Mutants of a minibinder against carboxymuconolactone decarboxylase

The target was carboxymuconolactone decarboxylase from Actinomycetota.

Target sequence: MAHVTLLERPHGVIGRLAFAYSRRRFGRLVEPAMAAAHHRGVLVAMGALEAVAGAGWRRLDPGLRWLAIQLTSARIGCSWCLDYGYYESQQNEMDPAKIRDVANWRDSELYDERERAVLEYAELATATPVAVAGEVMSSLRRHLSEAEVVELASWVALENYRSRFNGGLGLKSQGFADECAVPVAAAVASGRR

Starting binder sequence: SEAQRRENQMYSRMAIEILTKAQAGVKKALKLWAKSAELDFEALMEKAGGGEDREKIRADYELEKREVAGTAARLSPLFDELFEVAEEMGQ

Structure prediction before any mutation:
């Protein structure tokens, strides 16, 4: 159901490297790479951004980062992102219950005040139009420095990019974690009233 | 096929060349970031009035040094893996 051909055979050196890396890192060709491989500039830019963000955006507590990313993916409805995000969060020792329940965070007892401030930011920053108000920011700043707030904003914006790229091209879950599925449909429905 | 093997070896060499240049560029950028942080630290210390201000300036600088070093440390194994993948492309 992808809206572009998912390239199974790369062209050129960048595509070959990306596909080989995908197989090495993920155990399979990932659909985002297969789609992006149509456009060398997009493929390179996505790869560079992921590498730099992963290596350098380390001010924010990883637990807060993963919660923000998963909620953002759930609100946009990117099943690929939810699948991989759960898998990746488990490689970083996140509590699986918190990741699975993230879309229901308002009604859940799993999250403390700091986590709730981050989740509220992620939700409202993902809204169209962006709905982050002074109260949300004041709550966030009680827990985070300005540098941490900027980094949180960057992670949420990056996940907006990922989720809208993947979702907009019709990319689907590839089964990275058998029980990782934060229910995309249920999460989206429960988050909307 | 022998033609396919020659093609794979060509792309492997090209990937290694590209990765070598990309890694050199990243190392240079990290060195520039570190130097910038040092220069900013020195300038701020020259303007600092009191011990409390100087302690904060030093703490911020030490944190930034750790961030540069951590970024470098986390990019190094990524490049190692990319080089390995590039070499495997030619096998």
């Amino acid at each position: 159901m992808a809206h572009v051909t998912l390239l199974e055979r790369p062209h050129g050196v960048i595509g070959r490297l990306a596909f080989a890396y995908s197989r090495r890192r993920f155990g399979r060709l990932v659909e985002p790479a297969m789609a992006a491989a149509h456009h060398r500039g997009v493929l390179v830019a996505m790869g560079a951004l992921e590498a730099v963000a992963g290596a350098g955006w380390r001010r924010l507590d990883p637990g807060l980062r993963w919660l923000a990313i998963q909620l953002t993916s759930a609100r946009i409805g990117c099943s690929w992102c939810l699948d991989y995000g759960y898998y990746e969060s488990q490689q970083n020792e996140m509590d699986p219950a918190k990741i699975r329940d993230v879309a229901n965070w308002r009604d859940s007892e799993l999250y403390d005040e700091r986590e709730r401030a981050v989740l509220e930011y992620a939700e409202l920053a993902t809204a169209t139009p962006v709905a982050v108000a002074g109260e949300v920011m004041s709550s966030l700043r009680r827990h985070l420095s300005e540098a941490e707030v900027v980094e949180l904003a960057s992670w949420v914006a990056l996940e907006n990019y990922r989720s809208r790229f993947n979702g907009g091209l019709g990319l689907k879950s590839q089964g990275f974690a058998d029980e990782c599925a934060v229910p995309v449909a249920a999460a989206v429905a429960s988050g909307r009233r | 096929s022998e033609a396919q093997r020659r093609e794979n070896q060509m792309y492997s060499r090209m990937a290694i060349e590209i990765l070598t240049k990309a890694q050199a560029g990243v190392k240079k950028a990290l060195k520039l970031w570190a130097k910038s942080a040092e220069l900013d630290f020195e300038a701020l210390m020259e303007k600092a009035g009191g011990g409390e201000d100087r302690e904060k300036i030093r703490a911020d600088y030490e944190l930034e040094k750790r961030e540069v070093a951590g970024t470098a440390a986390r990019l190094s194994p990524l490049f190692d893996e990319l080089f390995e993948v590039a070499e495997e492309m030619g096998q």

All structures and binding outcomes described here were predicted by computer, and none was measured.

When Y11S/E81D was applied to the starting binder, the first template, predicted binding stayed flat. In binder helix 1, Tyr11 had rested against target Gly12, Val13 and Arg16, whereas serine hydrogen-bonded to Arg16. In helix 2, Glu81 had lain against target Tyr21 and Arg24, whereas aspartate formed a salt bridge with Arg24. Binder Glu7, Ile18 and Met89 also lost contact with target Arg16, Val13 and Ala20, respectively. The new polar contacts may have offset these losses, and the template was kept.

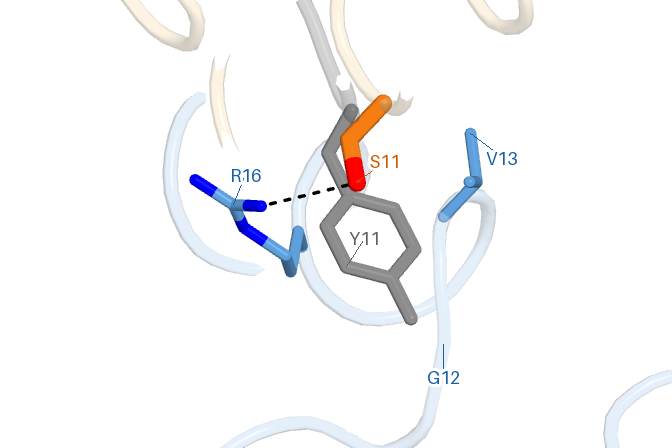
Y11S beside target Gly12, Val13 and Arg16, with the old side chain gray, the new one orange and target residues blue. In every panel, a dashed line is a polar contact in that particular model; the text goes by what most predictions agree on, which may be fewer bonds.

The modelled interaction between the target and the N8Q/A15Y mutant suffered severely. Binder Asn8 and Ala15, in helix 1, had only grazed target Arg16 and Val13, respectively, and the mutant could not be placed reliably. There may have been no room for a tyrosine ring, but neither mutation was tested alone.

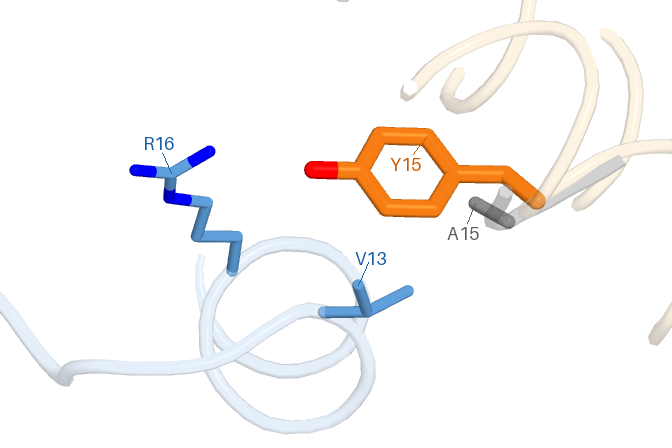
A15Y with target Val13 and Arg16.

With E67G in place, the binder was predicted to match the template, which was retained. Glu67, in binder helix 2, had lain against target Arg59 and formed a salt bridge with it, while glycine made no lasting contact. The glutamate therefore seemed to bring little net benefit.

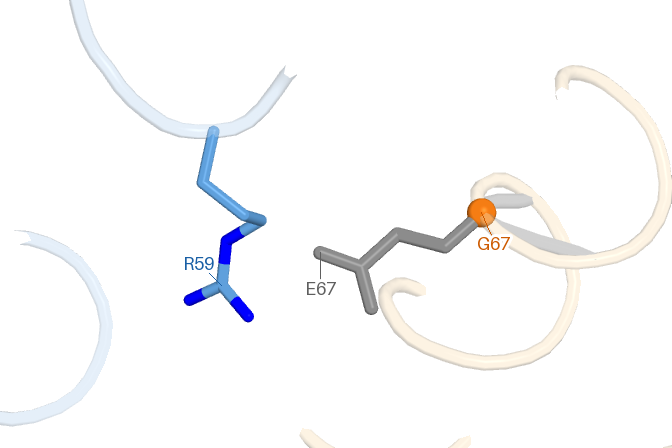
E67G with target Arg59.

When R74A was introduced, computed binding stayed level, and the mutation was not kept. Arg74, in binder helix 2, had touched target Ala55 and Arg58 and hydrogen-bonded to the Ala55 backbone. Alanine preserved only the packing against Ala55. Relief of the repulsion between the two arginines may have paid for the lost hydrogen bond.

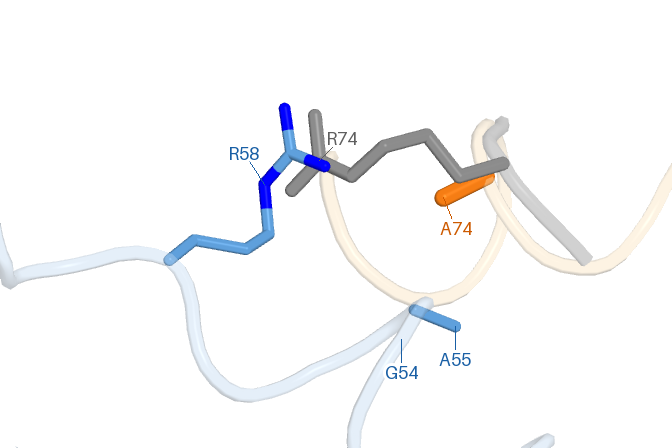
R74A with target Gly54, Ala55 and Arg58.

The predicted interaction between the target and the E67D mutant benefited greatly. Aspartate kept the salt bridge to target Arg59 without glutamate's packing against it, and binder Met89 lost contact with target Ala20. Being one methylene shorter, aspartate may have formed the ion pair with better geometry or less loss of side-chain freedom, although the contacts alone did not explain so large a gain. This mutant became the template.

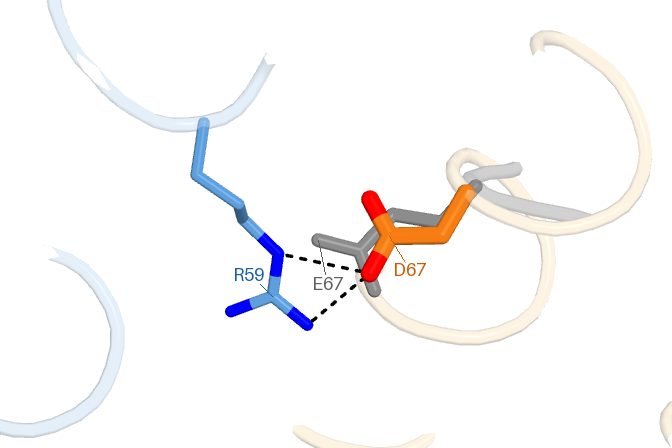
E67D with target Arg59.

With L19Y in place, the binder was predicted to fall far short of the new template. Leu19, in binder helix 1, had made a hydrophobic contact with target Leu17, and the mutant yielded no trustworthy complex. A rigid ring with a polar hydroxyl probably fitted poorly where the two leucines had met.

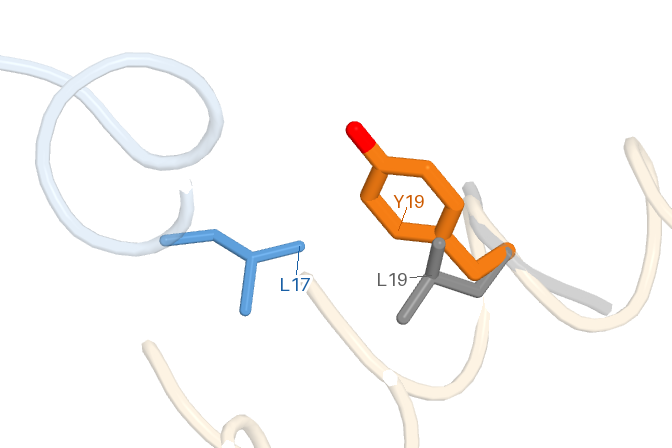
L19Y with target Leu17.

When Y11N/E88S was applied, predicted binding went down. Binder Asn11 reached target Val13 but not Gly12 or Arg16, which tyrosine had also covered, and binder Ile18 lost its contact with Val13. Near the end of helix 2, Ser88 gave up the salt bridge from Glu88 to target Arg24. Unlike the earlier Ser11 mutant, this one gained no polar contact in return, which may explain the decline, though the share of each mutation remained unknown.

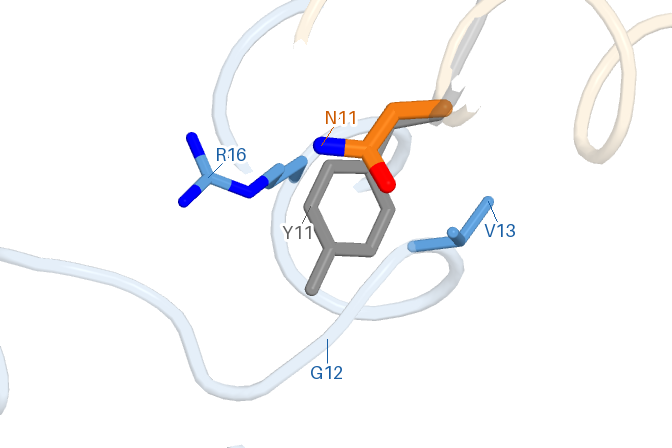
Y11N with target Gly12, Val13 and Arg16.

The computed interaction with the L19F mutant suffered badly. Phenylalanine still lay against target Leu17, but the neighboring binder residue, Ile18, lost contact with target Val13. Since both aromatic replacements fared poorly, the size and shape of the ring seemed a likelier cause than the tyrosine hydroxyl.

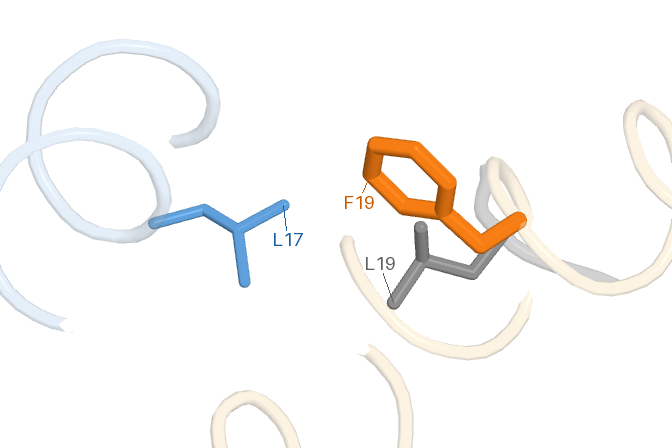
L19F with target Leu17.

Carrying L75V, the binder appeared to equal the template in predicted binding. Leu75, in binder helix 2, had covered target Ala51 and Ala55, whereas the shorter valine only brushed Ala55. A contact gained between binder Ile18 and target Ile14 may have compensated. The template kept its leucine.

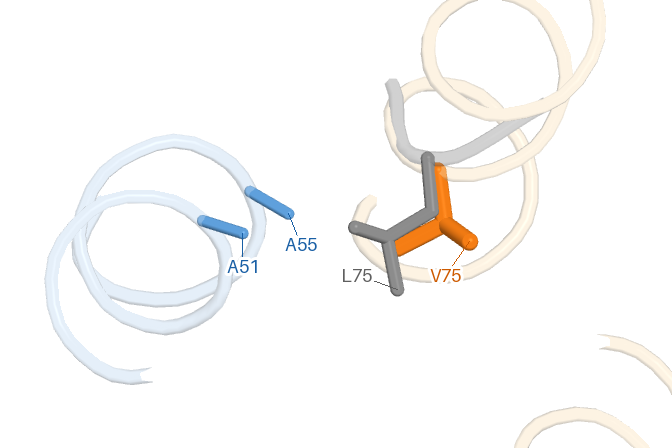
L75V with target Ala51 and Ala55.

When A86V was introduced, modelled binding fell. At this position in binder helix 2, alanine and valine alike made only glancing contact with target Leu17, so the contacts did not explain the result. The β-branched valine may have crowded its neighbors or suited the helix less well.

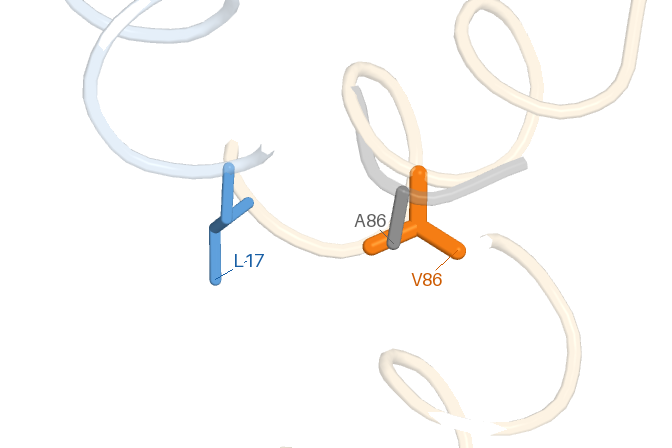
A86V with target Leu17.

The predicted interaction between the target and the R74W mutant suffered heavily. Binder Arg74 had reached target Ala55 and Arg58, but with tryptophan no dependable binding arrangement emerged. Because alanine had been tolerated here on the earlier template, the bulky indole was a more plausible cause than the loss of arginine's hydrogen bond.

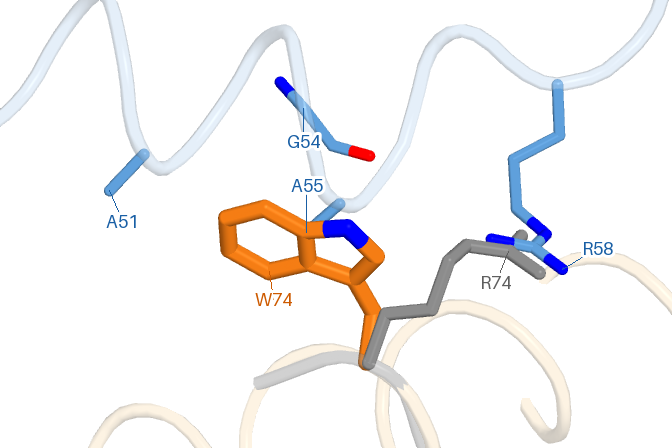
R74W with target Ala51, Gly54, Ala55 and Arg58.

With D67N/L75V in place, the binder was predicted to underperform the template by a wide margin. Binder Asp67 had paired with target Arg59, and Leu75 had covered target Ala51 and Ala55, but the mutant's position on the target was uncertain. L75V alone had been neutral, which pointed to D67N, by itself or in combination with it. Asparagine has nearly the shape of aspartate but no charge, suggesting that the benefit of Asp67 required a negative charge as well as a short side chain.

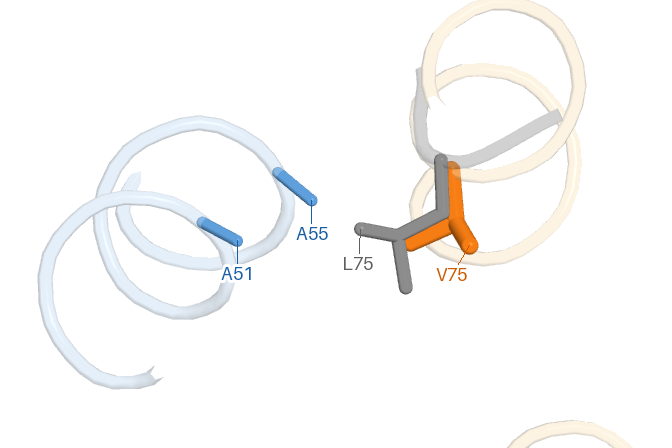
L75V, from the double mutant, with target Ala51 and Ala55.

When A86L was applied, computed binding dropped sharply. Leucine packed against target Leu17, which alanine had hardly reached, but binder Leu19 and Met89 both lost their contacts with that residue. The new side chain seemed to displace existing partners. From alanine through valine to leucine, each increase in size at position 86 worsened the prediction.

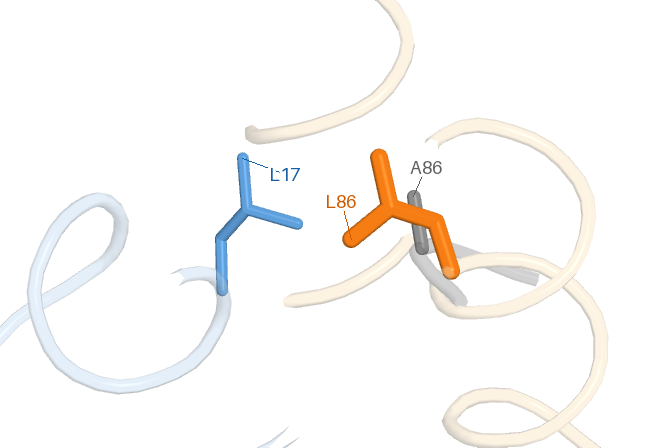
A86L with target Leu17.

The modelled interaction with the L82D mutant suffered greatly. Leu82, in binder helix 2, had rested against target Tyr21, whereas aspartate only skimmed Tyr21 and Leu17. Binder Leu78, one turn away, also lost contact with Tyr21. A carboxylate is costly to strip of water, and placing one in this hydrophobic patch probably loosened the surrounding packing.

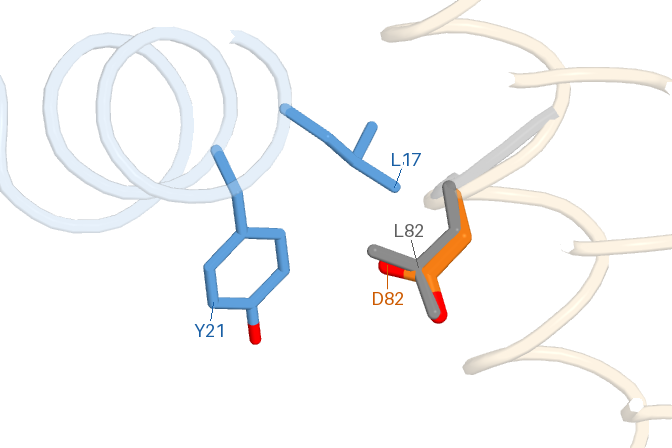
L82D with target Leu17 and Tyr21.

With T71S/R74G in place, the binder was predicted to trail the template. In binder helix 2, Thr71 had sat against target Ala55 and Gly56, which serine scarcely touched. Gly74 lost arginine's hydrogen bond and packing, keeping only a faint contact with Ala55. Trimming both residues probably left this patch poorly covered, and glycine may have weakened the helix, but the two effects were not separated.

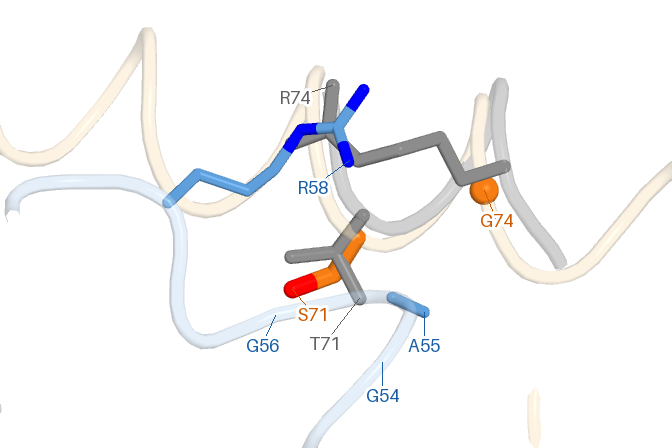
T71S/R74G with target Gly54, Ala55, Gly56 and Arg58.

When L44K was applied, predicted binding went up. Neither leucine nor lysine at this position in binder helix 1 made a lasting contact with the target, so the interface offered no explanation. If the site faced solvent, a charged residue may have suited the binder's own fold better. The mutation joined E67D in the template.

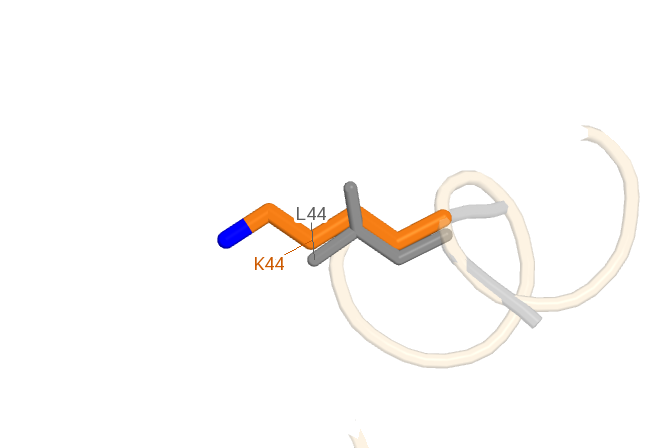
L44K, with no target residue near enough to be drawn.

The computed interaction between the target and the S36A/P77A mutant benefited. Neither binder position, 36 in helix 1 or 77 in helix 2, held a steady contact with the target before or after. Elsewhere, binder Leu75 and Met89 regained packing against target Ala51 and Ala20, respectively, while binder Glu81 lost its packing against target Arg24. Alanine favors a helix more than serine and far more than proline, so more regular helices may have presented the interface better. Both mutations entered the template, with neither tested separately.

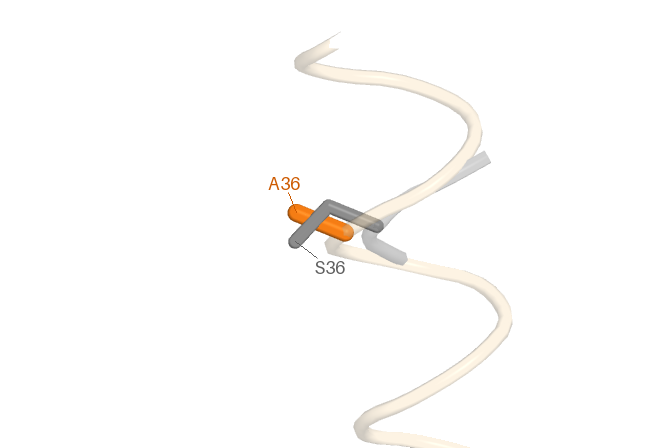
S36A, with no target residue near enough to be drawn.

With V85I in place, the binder was predicted to match the template, and valine was retained. In binder helix 2, both side chains lay against target Ala20, Tyr21 and Arg24. The site apparently had room for an extra carbon but gained nothing from it.

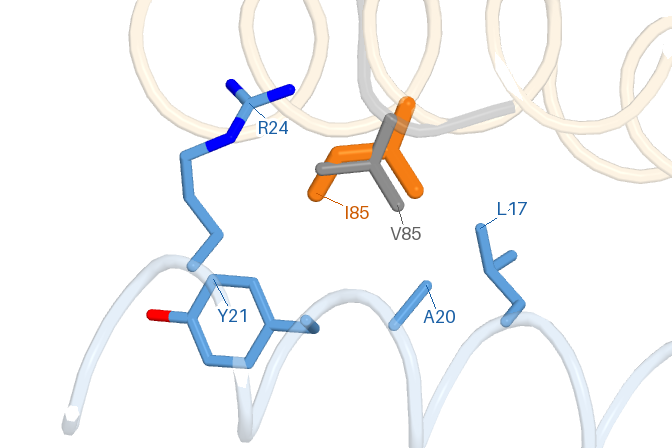
V85I with target Leu17, Ala20, Tyr21 and Arg24.

The best design overall was thus S36A/L44K/E67D/P77A, which had a confidently modelled interface and was predicted to bind far better than the starting binder.

Final binder sequence: SEAQRRENQMYSRMAIEILTKAQAGVKKALKLWAKAAELDFEAKMEKAGGGEDREKIRADYELEKRDVAGTAARLSALFDELFEVAEEMGQ

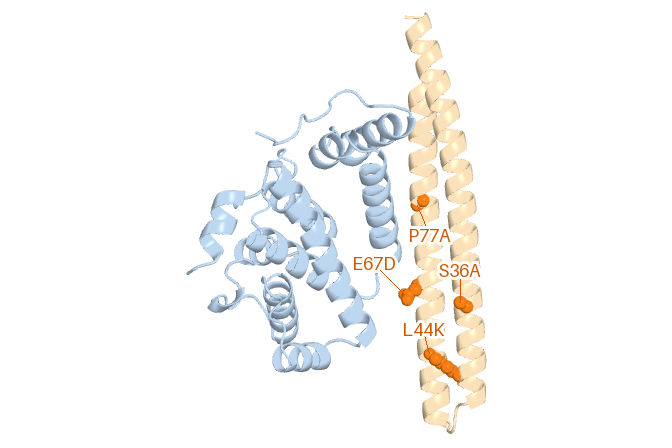
The final complex, with the target pale blue, the binder pale orange and the side chains that differ from the start shown as orange spheres.

Against this target, the predictions favored a closely fitted hydrophobic face. Binder Tyr11, Met14, Ile18 and Leu19 covered the target stretch from Gly12 to Leu17, while Leu78, Leu82, Val85 and Met89 gathered around target Leu17, Ala20 and Tyr21. Binder Thr71, Arg74 and Leu75 covered the patch around target Ala55. Leucine was preferred at positions 19 and 82 and a small alanine at 86, whereas alanine at 74, valine at 75 and isoleucine at 85 were each tolerated.

Around that face, acidic binder residues met target arginines: Glu7 paired with Arg16, Glu84 and Glu88 with Arg24, and Asp67 with Arg59. The short, charged aspartate at 67 gave the clearest predicted gain. Away from the target, the predictions also favored Lys44 and the pair Ala36 and Ala77. They argued against aromatic rings at 19 and 74, a carboxylate at 82, larger side chains at 86, trimming 71 and 74 together and, less certainly, a neutral amide at 67 or added bulk at 15.